# Designing a minibinder against a bacterial dehydratase

The target is a putative pterin-4-alpha-carbinolamine dehydratase from bacteria.

Target sequence: MNPLSSEQIAQQLGTLADGWEYADGKISKTYRFDDYYQTMAFVNAAAWVSHREDHHPDLEVGYNQCRVRYHTHDVNGLSENDFICAAKIDALLSL

Starting binder: QNPSSQKVLKLLRSLDTDNYDFEGVVDFIIIRARSELKKGKPDPFDLLDFLEELKKIVAGGKNGKKLIKKIEKFEKEVEKAAQ

Predicted complex (target, then binder):
Amino acid sequence: MNPLSSEQIAQQLGTLADGWEYADGKISKTYRFDDYYQTMAFVNAAAWVSHREDHHPDLEVGYNQCRVRYHTHDVNGLSENDFICAAKIDALLSL
Amino acid sequence: QNPSSQKVLKLLRSLDTDNYDFEGVVDFIIIRARSELKKGKPDPFDLLDFLEELKKIVAGGKNGKKLIKKIEKFEKEVEKAAQ
């Protein structure tokens, strides 16, 4: 399996909600919340999505924000699954 | 129904409901919805429609009755906000 090309990455980023960035072979987005309880509730919801997709992001959790980073180790880069999962995490916030 | 809320429902429907515990996701949804209501963002009637669909989804999962009661308690808060 080959990683996505730079052109494919740019196209896939264009399909995601605002805030997703590409750097250092990964896509990332920082989500912000009112307090630590909302932040940790998001982390738990994201964990359920990640478990079901069997594809886990790196999380950097602060008191009112969480940075979500996706990449695909097996391809040393990004795969379509990184973008599929990114969209599903965004769906949690679509109220 | 609000088109954005359909994305959340579609996501939740894609999860295996048999023995699946929706508590964490339900808690996040309620916490966020409560916060957004204070900001005046979701139409309370659209939110009530969403919560009815959410109850249908969680009814098929683990602890569905407990989660339905939790959602119904929040529905009363939303109804007050709609006045």

All structures and binding outcomes described here are computed predictions, and none is an experimental measurement.

## Trial 1

Problem: The starting binder is the first working design. How does it fare with S4R/V8L, both in helix 1?

Solution: The variant scores far above it and becomes the working design. Binder residues S4 and V8 both rest against target S94. The longer L8 reaches target L92, while R4 only grazes target S94 and L95. Elsewhere, binder Y20 gains a hydrogen bond to the backbone of target W48, and binder R32 loses one to that of target L93. Hydrophobic packing between the leucines is a plausible benefit, but the two mutations are not separated here.

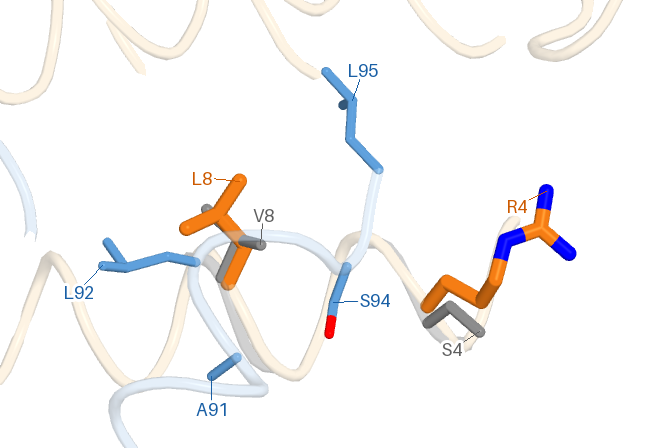
V8L and S4R, with old side chains in gray, new ones in orange, and target A91, L92, S94 and L95 in blue. In every panel, a dashed line is a polar contact in that particular model; the discussion ignores those that don't recur across predictions.

## Trial 2

Problem: What follows from R4V/S14Q/L15K, all in the binder's first helix?

Solution: The result scores about level with the working design, which stays. Binder V4 lies against target L95. Binder Q14 keeps the backbone hydrogen bond to target R52, packs against target R52 and K88, and hydrogen-bonds to target E53. However, binder K15 loses the leucine's contact with R52, perhaps through repulsion between positive charges. Gains and losses may cancel.

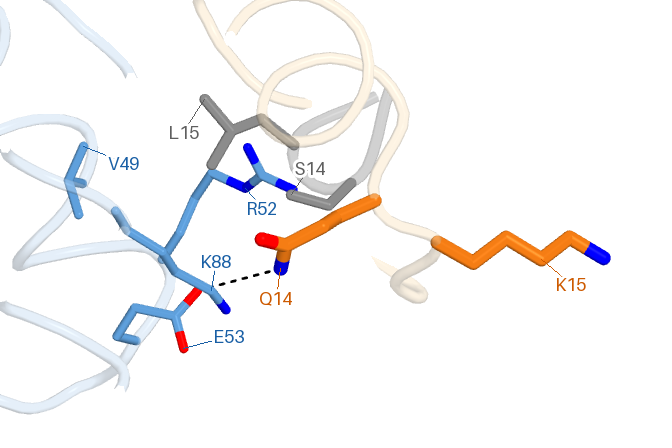
S14Q and L15K beside target V49, R52, E53 and K88.

## Trial 3

Problem: How does the binder respond to L8V in helix 1 together with R32D in helix 2?

Solution: It scores far below the working design, and the pair is dropped. Beforehand, binder L8 touches target L92, while binder R32 hydrogen-bonds to target Q38 and leans on target L93. The variant cannot be placed reliably on the target, so its contacts are unknown. Shortening either side chain, or reversing the charge at position 32, could be responsible.

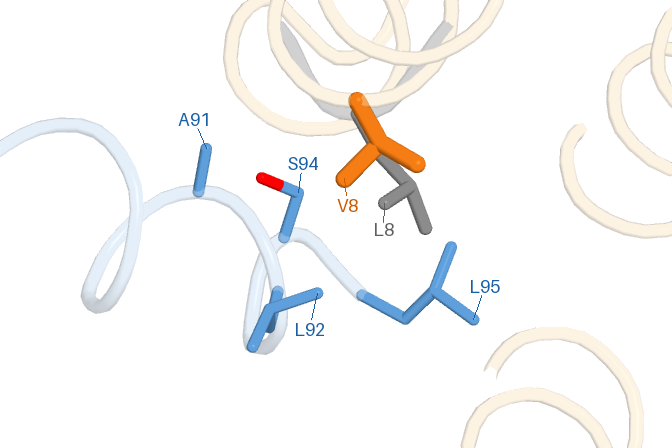
L8V with target A91, L92, S94 and L95.

## Trial 4

Problem: G24P puts proline near the start of binder helix 2. What is the effect?

Solution: G24P scores above the working design and is carried forward. The glycine scarcely reaches target A45 and W48, whereas the proline ring sits against target N44 and W48. Binder D21 gains a backbone hydrogen bond to W48 as binder Y20 loses its bond to that residue. Proline is often tolerated in a helix's first turn, and here it probably adds useful nonpolar surface and rigidity.

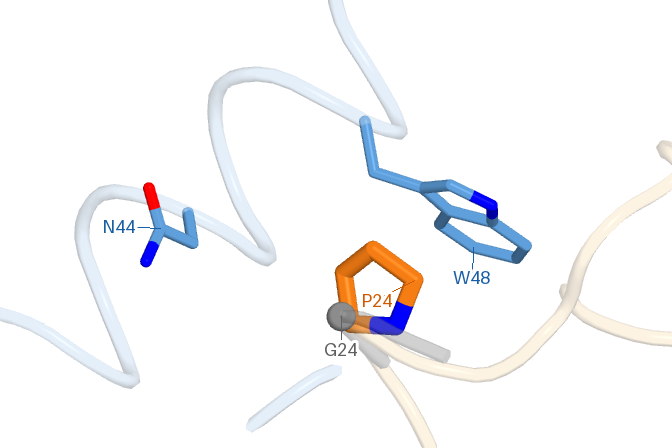
G24P next to target N44 and W48.

## Trial 5

Problem: Where does L8H/K39T, spanning binder helices 1 and 2, place the design?

Solution: This pair scores far below the working design and is not kept. Binder L8, which in the current model rests on target S94, gives way to a histidine that touches target A91, L92 and S94 and hydrogen-bonds to the backbones of A91 and S94. Binder T39 loses the lysine's salt bridge to target D34. The cost may come from the missing charge pair, from partly burying a polar ring, or from both.

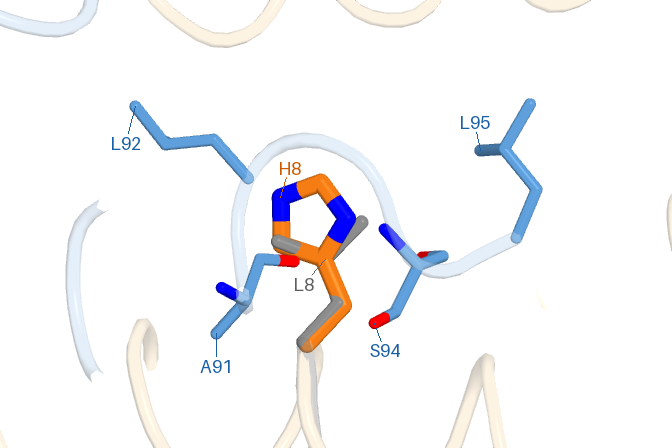
L8H among target A91, L92, S94 and L95.

## Trial 6

Problem: D16G/E36L/P42I alters two binder loop positions and, at 36, helix 2. How does it compare?

Solution: It scores above the working design and replaces it. None of the three original residues holds a lasting contact with the target, and neither does G16. Binder L36 and I42, however, both pack against L95, the target's last residue. Covering that leucine with hydrophobic side chains is a likely explanation, although no single mutation can take the credit.

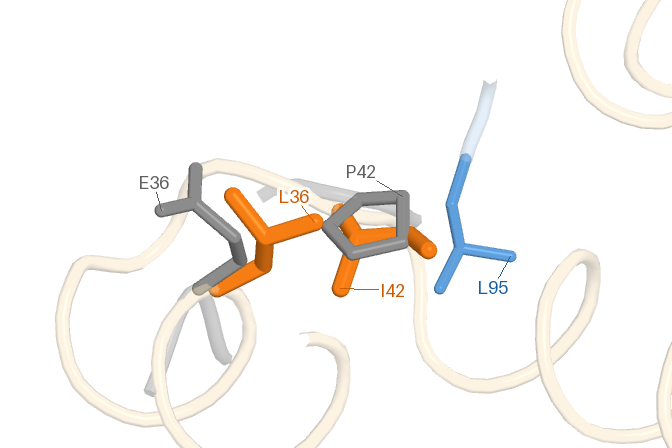
P42I and E36L with target L95.

## Trial 7

Problem: What does L11P do within binder helix 1?

Solution: The proline variant scores below the working design, so L11 stays. The leucine fits against target K88, A91 and L92, while proline only brushes K88 and A91. Losing the leucine's hydrophobic reach probably matters. Proline also lacks the backbone NH that a mid-helix residue uses for hydrogen bonding, so it may distort the helix.

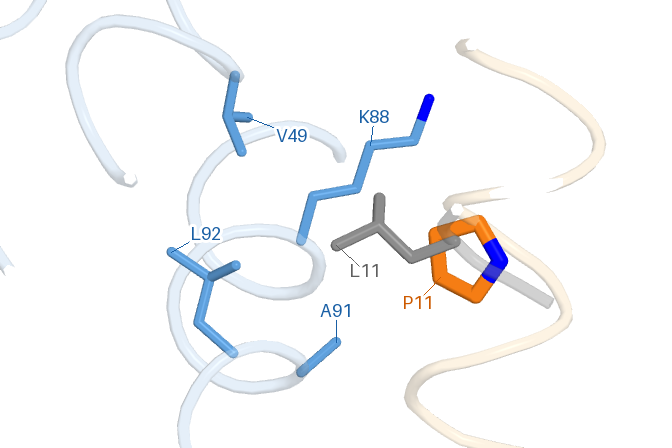
L11P facing target V49, K88, A91 and L92.

## Trial 8

Problem: D21R reverses a charge in the loop before binder helix 2. What happens?

Solution: The variant scores on a par with the working design and is not adopted. Binder D21 hydrogen-bonds through its backbone to target W48, which R21 only skims. Binder Y20 also loses its packing, but binder L11 gains contact with target W48 and binder V25 with target A45. These loop contacts appear to be replaceable.

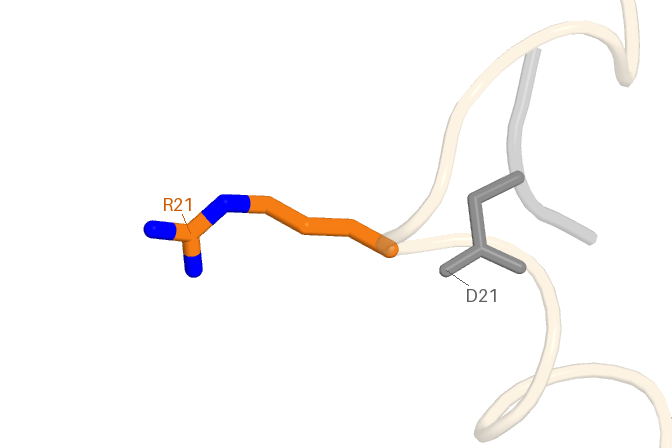
D21R, with the old binder laid onto the new pose and no target residue near enough to draw.

## Trial 9

Problem: How does F22I, at the beginning of binder helix 2, turn out?

Solution: It scores about the same, leaving the working design unchanged. The binder's phenylalanine lies against target W48, and the smaller isoleucine hardly meets it. Binder L12 and Y20 also lose packing on W48, while binder V25 gains target A45. An aromatic ring at position 22 therefore seems dispensable.

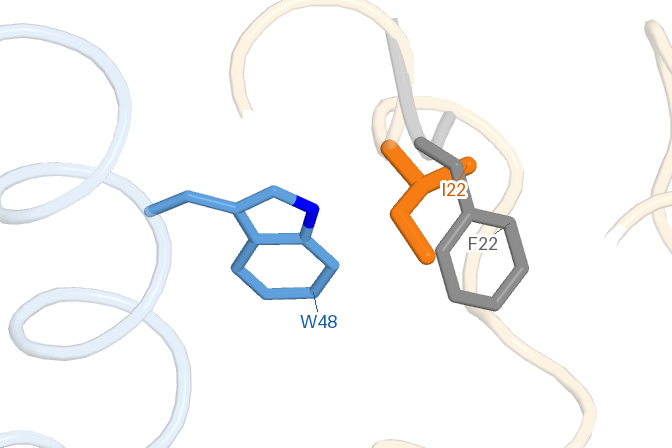
F22I alongside target W48.

## Trial 10

Problem: What is the outcome of L8T/F28Y/I31L, across the binder's first two helices?

Solution: The combination scores far below the working design and is set aside. Binder T8 trades packing on target L92 for a hydrogen bond to the backbone of target A91. Binder F28 nestles among target F33, A41, F42, A45, L92 and L93; tyrosine loses F33 and L93 and hydrogen-bonds to the L92 backbone. Binder L31 loosens the isoleucine's fit against target Y37 and Q38. The new hydrogen bonds seem a poor exchange for close packing, though each mutation's share is unknown.

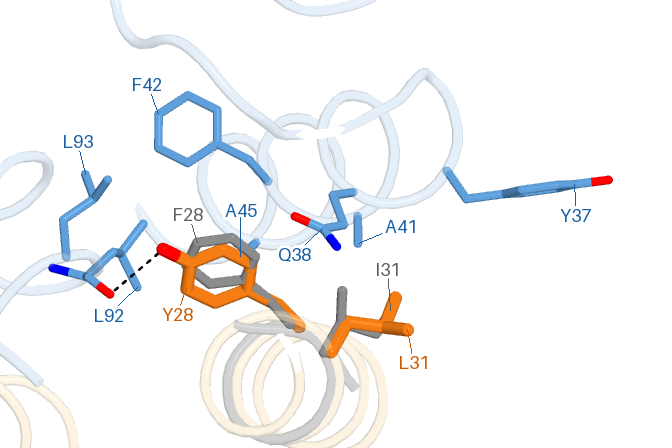
F28Y and I31L with target Y37, Q38, A41, F42, A45, L92 and L93.

## Trial 11

Problem: L15F/F28V adds an aromatic ring to binder helix 1 and removes one from helix 2. How does it fare?

Solution: It scores far below the working design, and neither mutation is retained. Binder F15 still touches target W48, V49 and R52, though it loses the backbone hydrogen bond to R52. Binder V28 keeps target A41, F42 and A45 but no longer reaches F33, L92 or L93. An underfilled hydrophobic pocket is a likely cause, with a contribution from L15F possible.

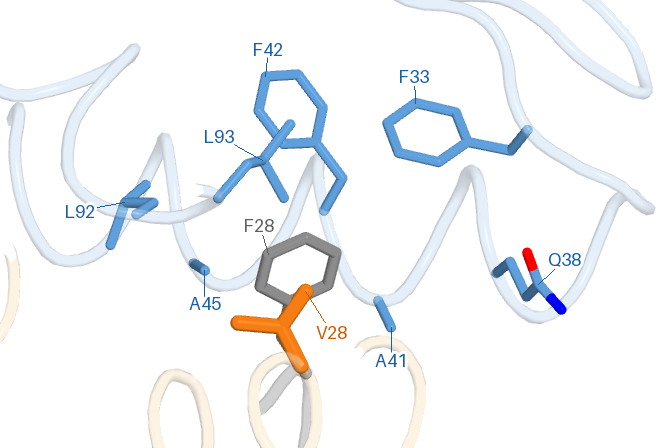
F28V amid target F33, Q38, A41, F42, A45, L92 and L93.

## Trial 12

Problem: What comes of L8V/D18E/A82S, in the binder's helix 1, a loop and helix 4, respectively?

Solution: This variant scores below the working design and is discarded. Binder positions 18 and 82 have no stable target contact before or after. At position 8, valine touches target A91 where leucine reaches target L92. That points to the value of leucine's extra length, although indirect effects of the other mutations cannot be excluded.

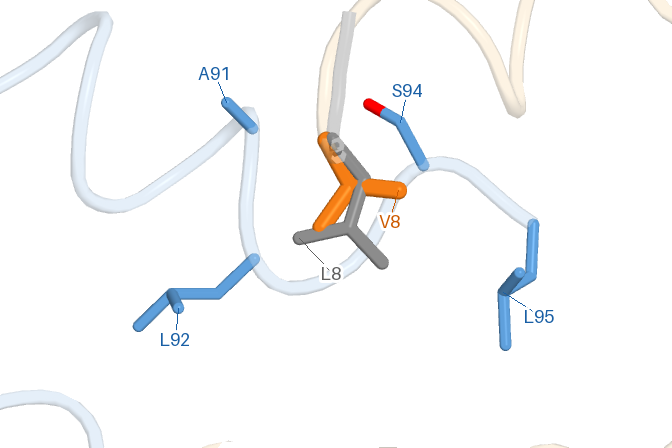
L8V near target A91, L92, S94 and L95.

## Trial 13

Problem: R4S/P24G/I31S places smaller residues in binder helices 1 and 2. What is the result?

Solution: Together they score below the working design, which stands. Binder R4 hydrogen-bonds to the backbone of target L93 and rests on target S94, whereas S4 makes only a backbone hydrogen bond to S94. Binder G24 gives up the proline's packing on target N44 and W48. Binder S31 replaces packing on target Y37 and Q38 with a hydrogen bond to Q38. Trial 4 suggests that removing the proline explains at least part of the decline.

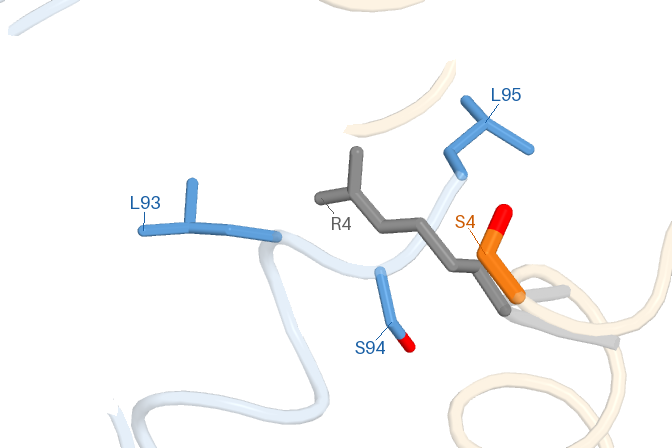
R4S beside target L93, S94 and L95.

## Trial 14

Problem: How does R4K, exchanging one positive residue for another in binder helix 1, compare?

Solution: The two versions score about level, and R4 remains. Arginine hydrogen-bonds to the backbone of target L93. Lysine bonds to the backbone of target L95 instead and lies along target S94 and L95. Either long, positive hydrogen-bond donor appears to suit the target's C-terminal end.

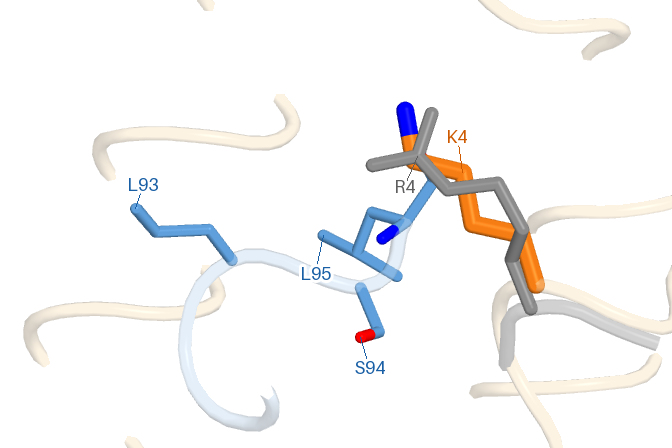
R4K with target L93, S94 and L95.

## Trial 15

Problem: What happens when binder helix 2 carries F28V/I31S?

Solution: The variant scores far below the working design and goes no further. Of the phenylalanine's partners, binder V28 retains only target A41 and F42. Binder S31 touches target Q38 but loses Y37, and binder P24 slips off target W48. Both trials containing F28V fall steeply, which suggests that the pocket needs a large side chain, though neither tests that mutation alone.

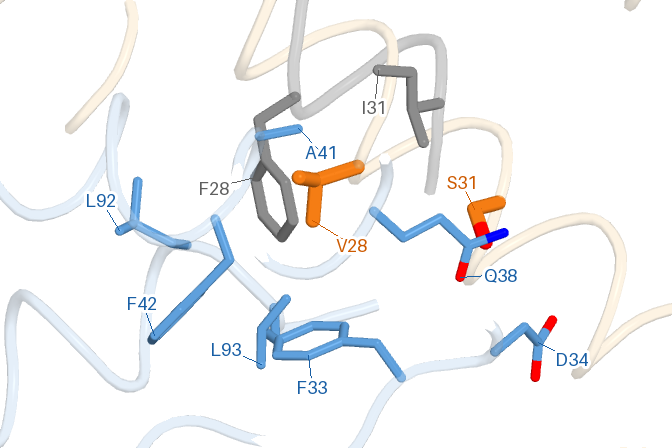
F28V and I31S facing target F33, D34, Q38, A41, F42, L92 and L93.

## Trial 16

Problem: S5T adds a methyl group early in binder helix 1. What effect does it have?

Solution: S5T scores roughly even with the working design and is not taken up. The binder's serine makes glancing contact with target S94, while threonine packs against target L95, as binder R32 now does too. Binder L36, I42 and F50 already contact that leucine, so further coverage may add little.

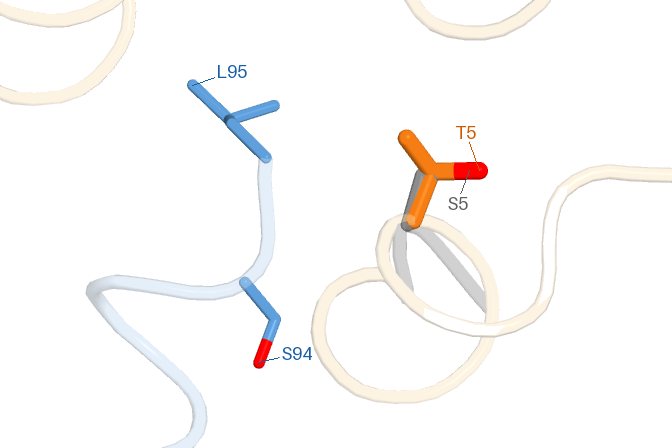
S5T next to target S94 and L95.

## Trial 17

Problem: How does the design respond to L11K in binder helix 1?

Solution: With lysine it scores far below the working design, so leucine is kept. Binder K11 holds on to target A91 but loses K88 and L92, and binder L8 also parts from target L92. A positive charge probably fits poorly on this largely nonpolar patch beside target K88. As with L11P, the loss of leucine's hydrophobic packing is a likely factor.

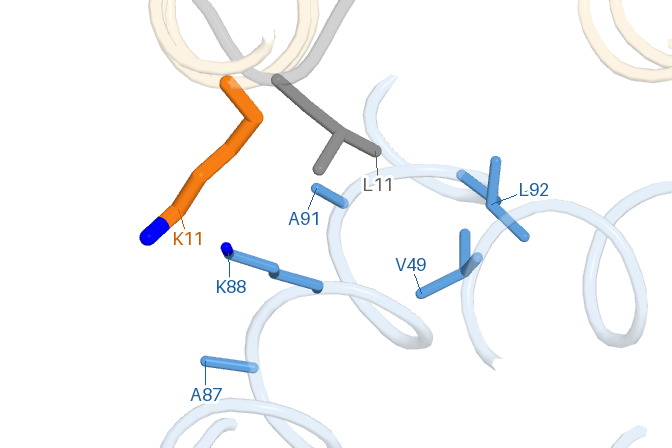
L11K among target V49, A87, K88, A91 and L92.

## The final design

The best design overall is the one from trial 6. It carries S4R/V8L/D16G/G24P/E36L/P42I, scores far above the starting binder and has a confidently predicted interface.

Final sequence: QNPRSQKLLKLLRSLGTDNYDFEPVVDFIIIRARSLLKKGKIDPFDLLDFLEELKKIVAGGKNGKKLIKKIEKFEKEVEKAAQ

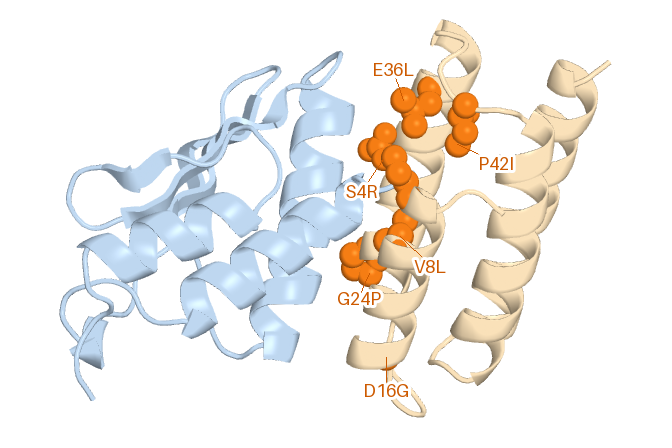
The whole final complex, with the target in pale blue, the binder in pale orange and side chains that differ from the start as orange spheres.

## What this target wants from a binder

The predictions favor a hydrophobic center: phenylalanine at binder position 28 in the pocket lined by target F33, A41, F42, A45, L92 and L93, and leucines at binder positions 8 and 11 against target L92. The evidence is most direct for L11, since positions 8 and 28 change only alongside others.

Around that center, they favor proline at binder position 24 against target N44 and W48. Combined mutations also support hydrophobic residues at binder positions 36 and 42 beside target L95, isoleucine at 31 against target Y37 and Q38, and lysine at 39 paired with target D34. Binder position 4 accepts arginine or lysine, and positions 5, 21 and 22 tolerate the substitutions tried.

The predictions disfavor proline or lysine at binder position 11. They also disfavor combinations that put shorter or polar residues at 8, valine or tyrosine at 28, serine or leucine at 31, aspartate at 32 or threonine at 39. At the center of this interface, the models favor keeping close nonpolar packing over trading it for hydrogen bonds.